# Fitting a minibinder to a bacterial AAA ATPase domain

A methionine sits in the middle of the site, on a strand that runs between the target's helices. Its backbone offers hydrogen bonds to a partner strand, while its side chain offers a greasy surface to lean on. The target is a bacterial ATPase dynein-related AAA domain-containing protein, and its partner here is an 81-residue minibinder.

Target sequence: MSTDTYFANGNEVQLFELAFQRRLPVMLTGPTGCGKTRFVEHMGVLLRRPVVTISCHDDLTSSDLVGRFMVTGGDVVWTDGPLTRAVKAGAICYLDEVVEARHDSLAILHSLTDHRRALYLDRADEVVSAPATFIWCARTTPRTAARSRNSNHPCASGSSRWG

Starting binder: MKAFRLEPPNEEAFDKAIEELQELGIDILFLFLSADNYIIIGPTNDDDVEILRRRGYVLVAEDVSPEDLYKYFFKLLAEEQ

Every structure and binding outcome here is a computed prediction, not a measurement.

The binder's second strand pairs with the target's, with L31 and L33 making backbone hydrogen bonds to target P25, M27 and T29. Its first helix lies along target L15, L18 and R22, and its third helix reaches from target M27 toward V98, L106 and W136. Each variant is built on the working design, the best one so far, and compared with it.

## N37L

When N37L is introduced into the starting design, predicted binding is greatly weakened. Leucine at this spot in the binder's third strand still touches target L15, as the asparagine does, but binder I18 loses its contact with target L18. Trading the polar amide for a hydrophobic group gains no new partner.

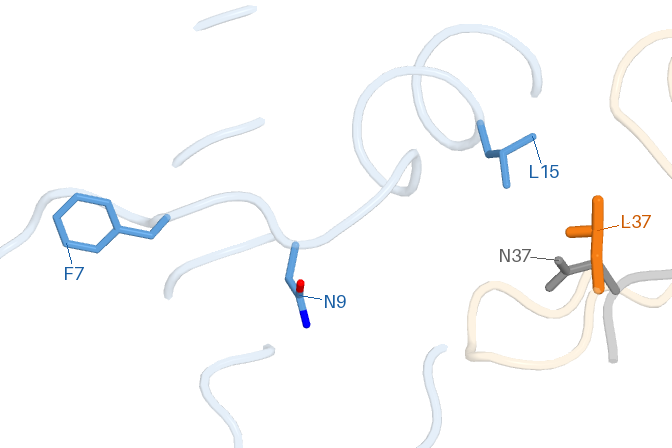
N37L near target F7, N9 and L15, with the old side chain in gray, the new one in orange and target residues in blue. The close-ups each come from a single predicted structure, whose polar contacts are dashed; the description keeps to bonds found in a majority of the models.

## N37D

Of the two, the starting design and the N37D variant, the better predicted binder is the starting design, by far. The variant has no reliable modelled pose, so its contacts cannot be read. Aspartate has nearly the shape of asparagine but is charged and cannot donate a side-chain hydrogen bond. Together with the leucine result, this suggests that a neutral amide suits the position.

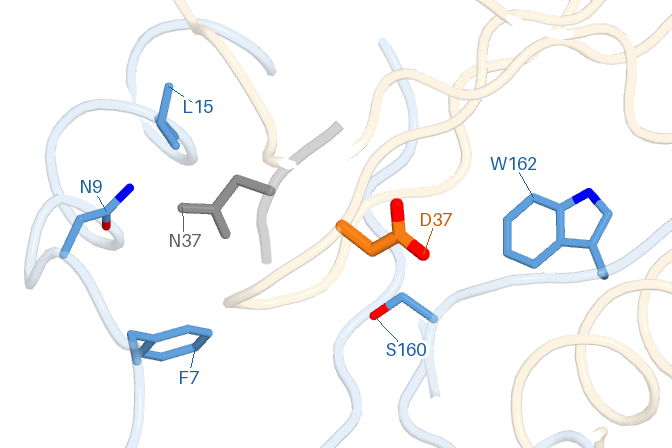
N37D laid onto the earlier design's pose, with target F7, N9, L15, S160 and W162.

## Y72F and F74L

The verdict on Y72F with F74L is sharply reduced predicted binding. Both replacements sit in the binder's third helix. F74 rests against target M27, V98 and L106, whereas leucine there holds no steady contact. Position 72 goes the other way, from no steady contact to touching target R102, H103 and L106.

The binder shifts, and its Q22 loses a hydrogen bond to target R22. This variant alone cannot divide the blame between the replacements.

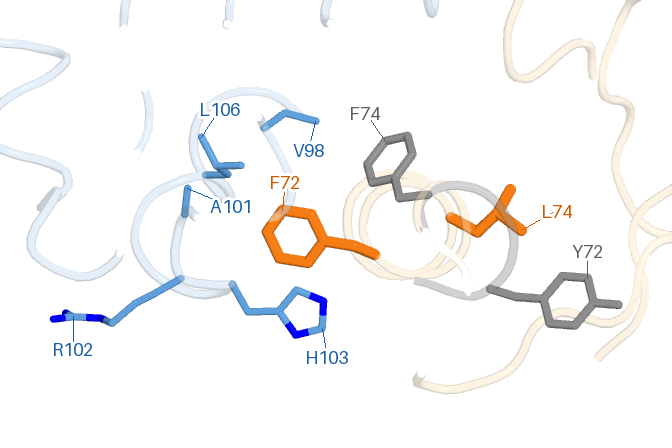
Y72F and F74L, with the old binder laid onto the new pose, near target V98, A101, R102, H103 and L106.

## E19D

On the matter of E19D, predicted binding improves. This first-helix residue keeps its salt bridge to target R22, and nearby binder D15 gains a hydrogen bond to the same arginine, involving the backbone. Aspartate is one carbon shorter than glutamate, so it may hold the arginine in a position that better suits D15. E19D enters the working design.

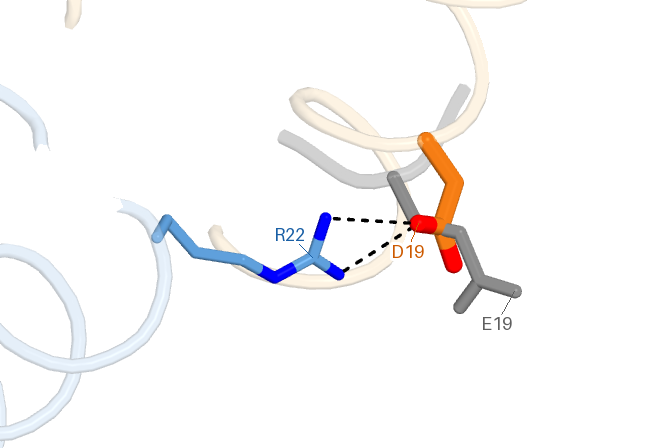
E19D beside target R22.

## A35P

After A35P, the binder shows a loss in predicted affinity relative to the working design. The alanine, in the loop after the binder's pairing strand, touches target S157, while proline only grazes target T29. Binder S34 gains a hydrogen bond to target E12, but binder L31 loses target A19, and binder D27 comes close to the like-charged target D114. Proline's rigid ring may bend the loop at the expense of the fit elsewhere.

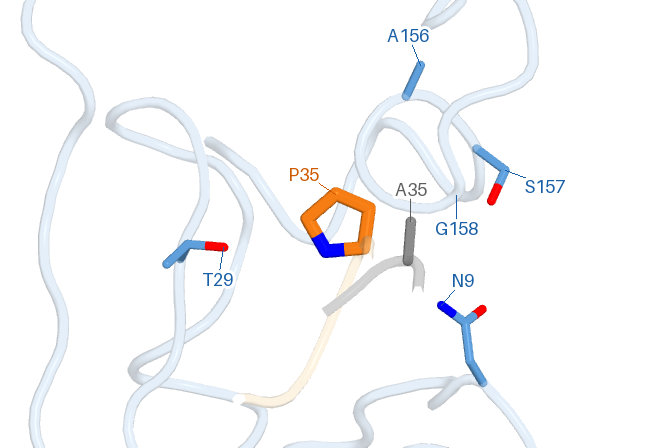
A35P near target N9, T29, A156, S157 and G158.

## F74M

When F74M is introduced into the working design, predicted binding is much weaker. The binder's phenylalanine spans target M27, V98, L106 and W136. Methionine keeps M27 and V98 and adds V99, but lets go of L106 and W136 as the pose shifts. A flexible chain, though hydrophobic, seems a poor substitute for a broad, flat ring in this pocket.

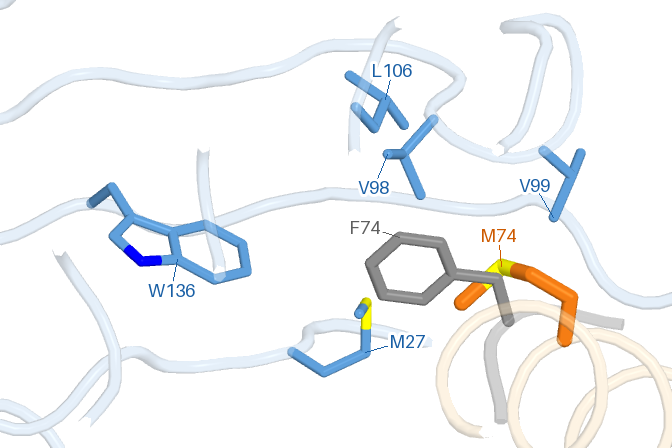
F74M among target M27, V98, V99, L106 and W136.

## L59F

Between the working design and the L59F variant, the working design is the better predicted binder. Neither side chain at this position in the binder's fourth strand makes steady contact with the target. The pose moves, but the contacts do not explain the loss.

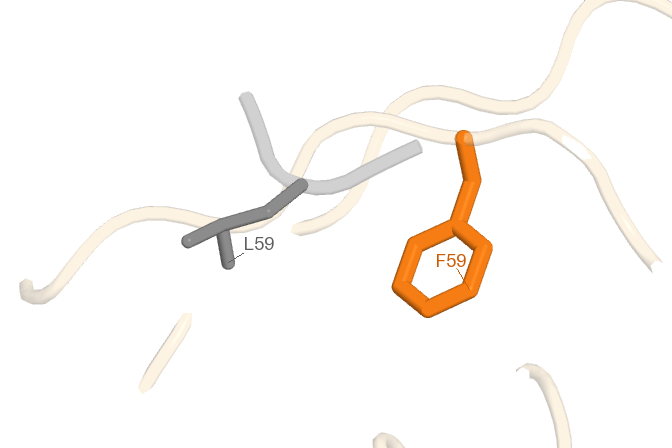
L59F, with the old binder laid onto the new pose and no target residue close enough to draw.

## N37L alongside D19

The verdict on N37L, now in the design carrying D19, is again a large drop in predicted binding. Leucine still touches target L15, but the pose shifts. Binder F14 picks up target L18, while binder D15 loses its backbone hydrogen bond to target R22. The preference for asparagine holds in both backgrounds.

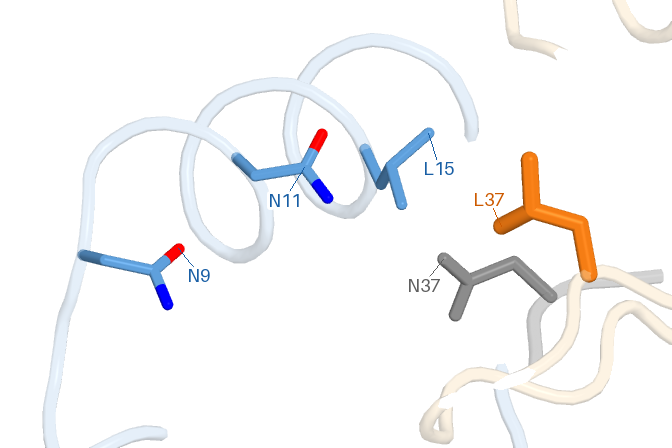
N37L near target N9, N11 and L15.

## D15L and S34T

With D15L and S34T together, predicted binding suffers badly. Leucine in the binder's first helix keeps the contact with target L18 but gives up the aspartate's salt bridge and hydrogen bond to target R22. Binder I18 and Q22 lose their hold on that arginine too.

In the binder's loop, serine brushes target N9 and T29, and threonine brushes only T29. The lost contacts around the arginine make D15L the likelier cause, though neither replacement is tested alone.

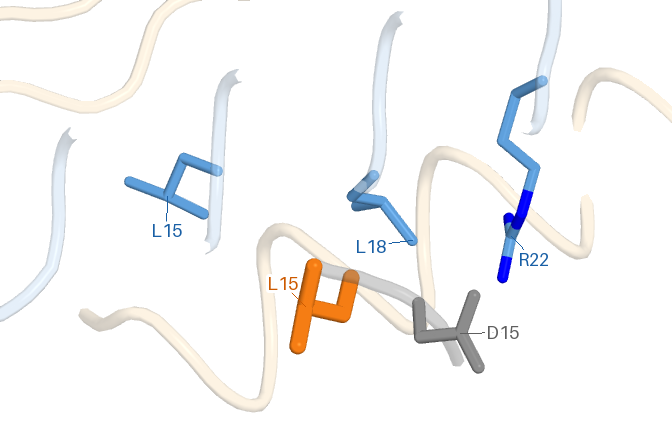
D15L with target L15, L18 and R22.

## F74L

After F74L alone, the binder shows a steep loss in predicted affinity. Leucine loses the ring's contacts with target M27, V98, L106 and W136, and only skims V99. Binder F30 reaches target W136 in the shifted pose, but that is not enough. F74L can therefore do heavy damage without Y72F, and like the methionine result it points to a need for an aromatic ring here.

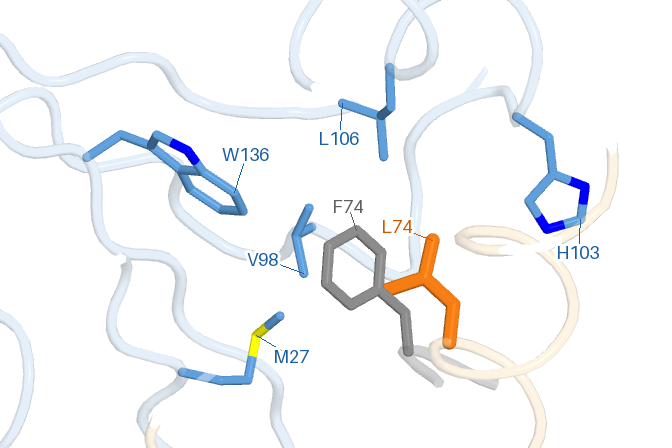
F74L with target M27, V98, H103, L106 and W136.

## E7K and A78R

When E7K and A78R are introduced together, predicted binding is improved. In the working design, A78, near the end of the binder's third helix, touches target P142. Arginine instead lies against target V99 and makes a backbone-to-backbone hydrogen bond with target R143, in a shifted pose. Binder loop position 7 has no steady target contact before or after.

The contacts point toward A78R, but both replacements make the binder more positive and neither is isolated. Both join the working design.

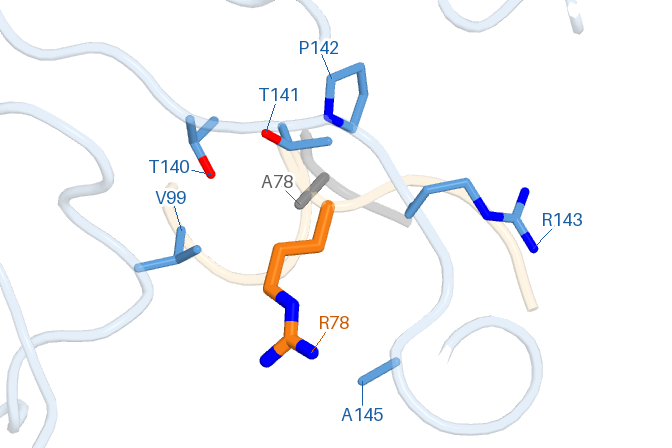
A78R near target V99, T140, T141, P142, R143 and A145.

## Q81N

Of the working design and the Q81N variant, neither is clearly the better predicted binder. Glutamine, the binder's last residue, just brushes target T144, and the shorter asparagine has no steady contact. So light a touch apparently matters little, and the working design keeps Q81.

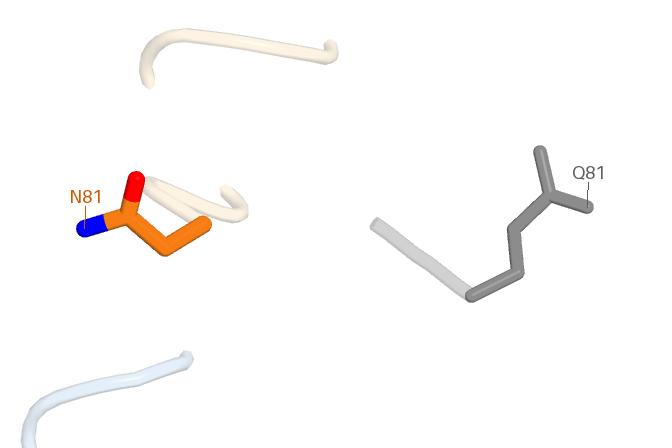
Q81N, with the old binder laid onto the new pose and no target residue near enough to show.

## Y70L

The verdict on Y70L is improved predicted binding. Tyrosine in the binder's third helix lies against target T113 and W136, while leucine keeps W136 and trades T113 for the hydrophobic L109. The pose adjusts: binder E11 regains target L15, binder L31 regains target L24, and binder S34 forms a hydrogen bond to target T29.

A smaller, purely nonpolar side chain may let the whole binder settle more comfortably. Y70L is carried forward.

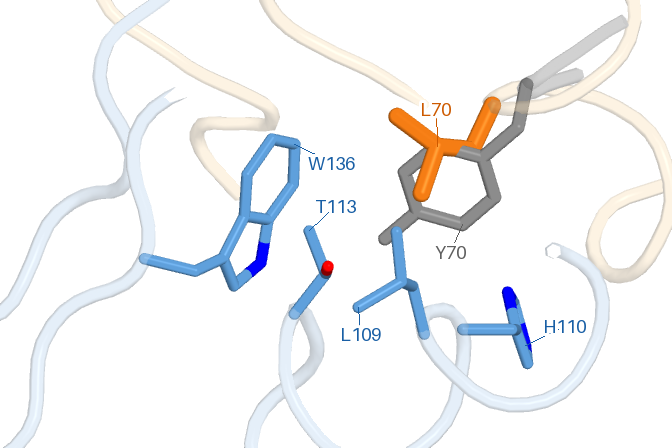
Y70L among target L109, H110, T113 and W136.

## A61E and E62F

With A61E and E62F, predicted binding suffers. Both positions lie in the binder's fourth strand, with no steady target contact before or after. Elsewhere, binder E11 moves from target L15 to N11, binder S34 loses its hydrogen bond to target T29, and binder I40 loses target W162. Any effect appears indirect, and it cannot be assigned to either replacement.

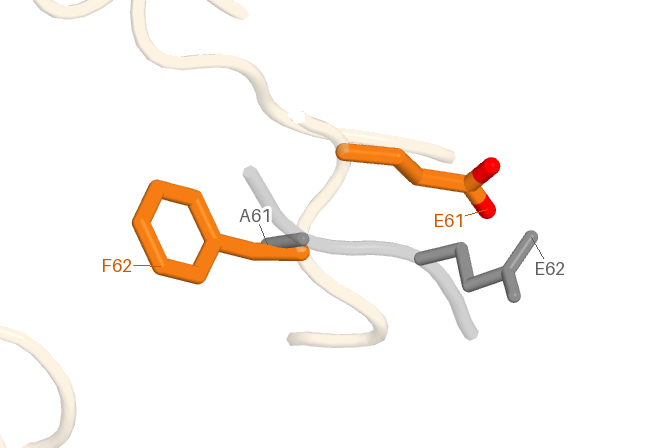
A61E and E62F, with the old binder laid onto the new pose and no target residue within drawing range.

## A61E and L70Y

After A61E and L70Y, the binder has lower predicted affinity than the working design. Binder E61 again has no steady target contact. The restored tyrosine touches target H110 and hydrogen-bonds to T113, but gives up leucine's contacts with L109 and W136. The pose shifts, and binder E11, S34 and I40 lose their links to target L15, T29 and W162 as in the previous variant.

This fits a preference for leucine at position 70, although A61E could also be responsible.

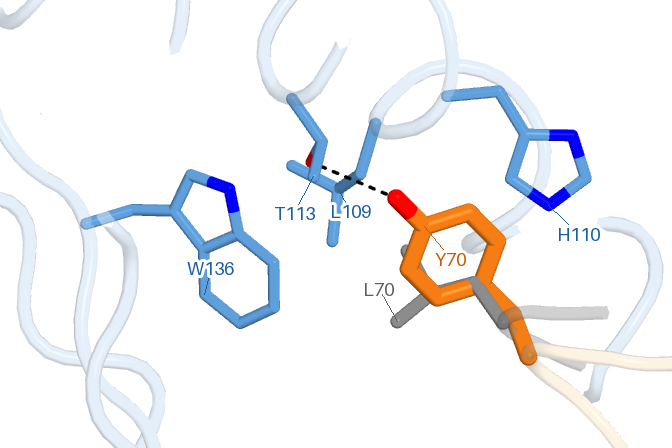
L70Y with target L109, H110, T113 and W136.

## L33F and A61E

When L33F and A61E are introduced, predicted binding is weakened. In the binder's pairing strand, phenylalanine keeps leucine's backbone hydrogen bonds and its contacts with target L15, V26 and L28, and also reaches E12 and F16. Yet the pose shifts, binder L31 loses target L24, and binder S34 loses its hydrogen bond to target T29.

The ring may be too bulky. However, A61E, still without steady target contact, appears only in variants that fare worse and is never tested alone, so the cause stays open.

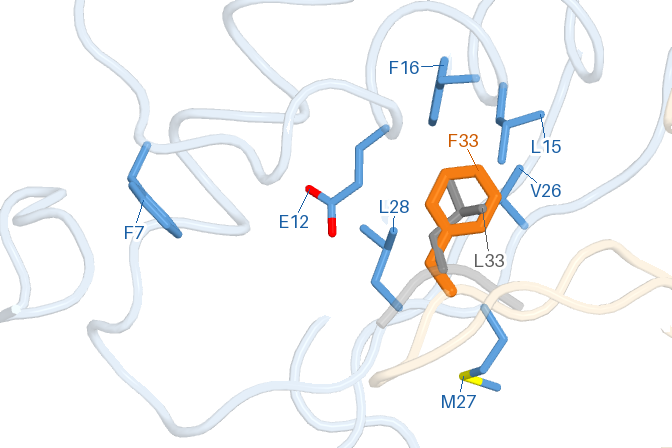
L33F among target F7, E12, L15, F16, V26, M27 and L28.

## The final design

The best design overall carries E7K, E19D, Y70L and A78R. It is predicted to bind far better than the start, with a confidently modelled interface.

Final binder: MKAFRLKPPNEEAFDKAIDELQELGIDILFLFLSADNYIIIGPTNDDDVEILRRRGYVLVAEDVSPEDLLKYFFKLLREEQ

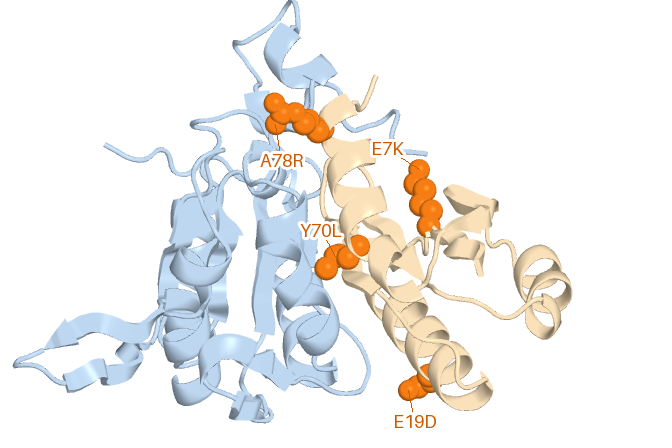
The final complex, with the target in pale blue, the binder in pale orange and the side chains that differ from the start as orange spheres.

## What this target wants

The predictions favor a binder strand that pairs with target P25, M27 and T29, with hydrophobic side chains at binder positions 30 to 33. Just beyond it they favor the neutral amide of binder N37, which hydrogen-bonds to target N11 in the final model.

Around target R22, they favor acidic and polar partners: binder D15, Q22 and D19, the last preferred over glutamate. On the third helix, they favor phenylalanine at position 74, in the pocket of target M27, V98, L106 and W136, and leucine at 70, against target L109 and W136. Binder R78 forms a salt bridge with target E100 in the final model, though its predicted benefit is seen only together with K7.

The replacements to avoid are leucine or methionine at binder position 74, leucine or aspartate at 37, proline at 35 and phenylalanine at 59. D15L, L33F and A61E are suspect, but appear only in combinations. Throughout, an added contact is worth judging by what happens to the rest of the modelled interface.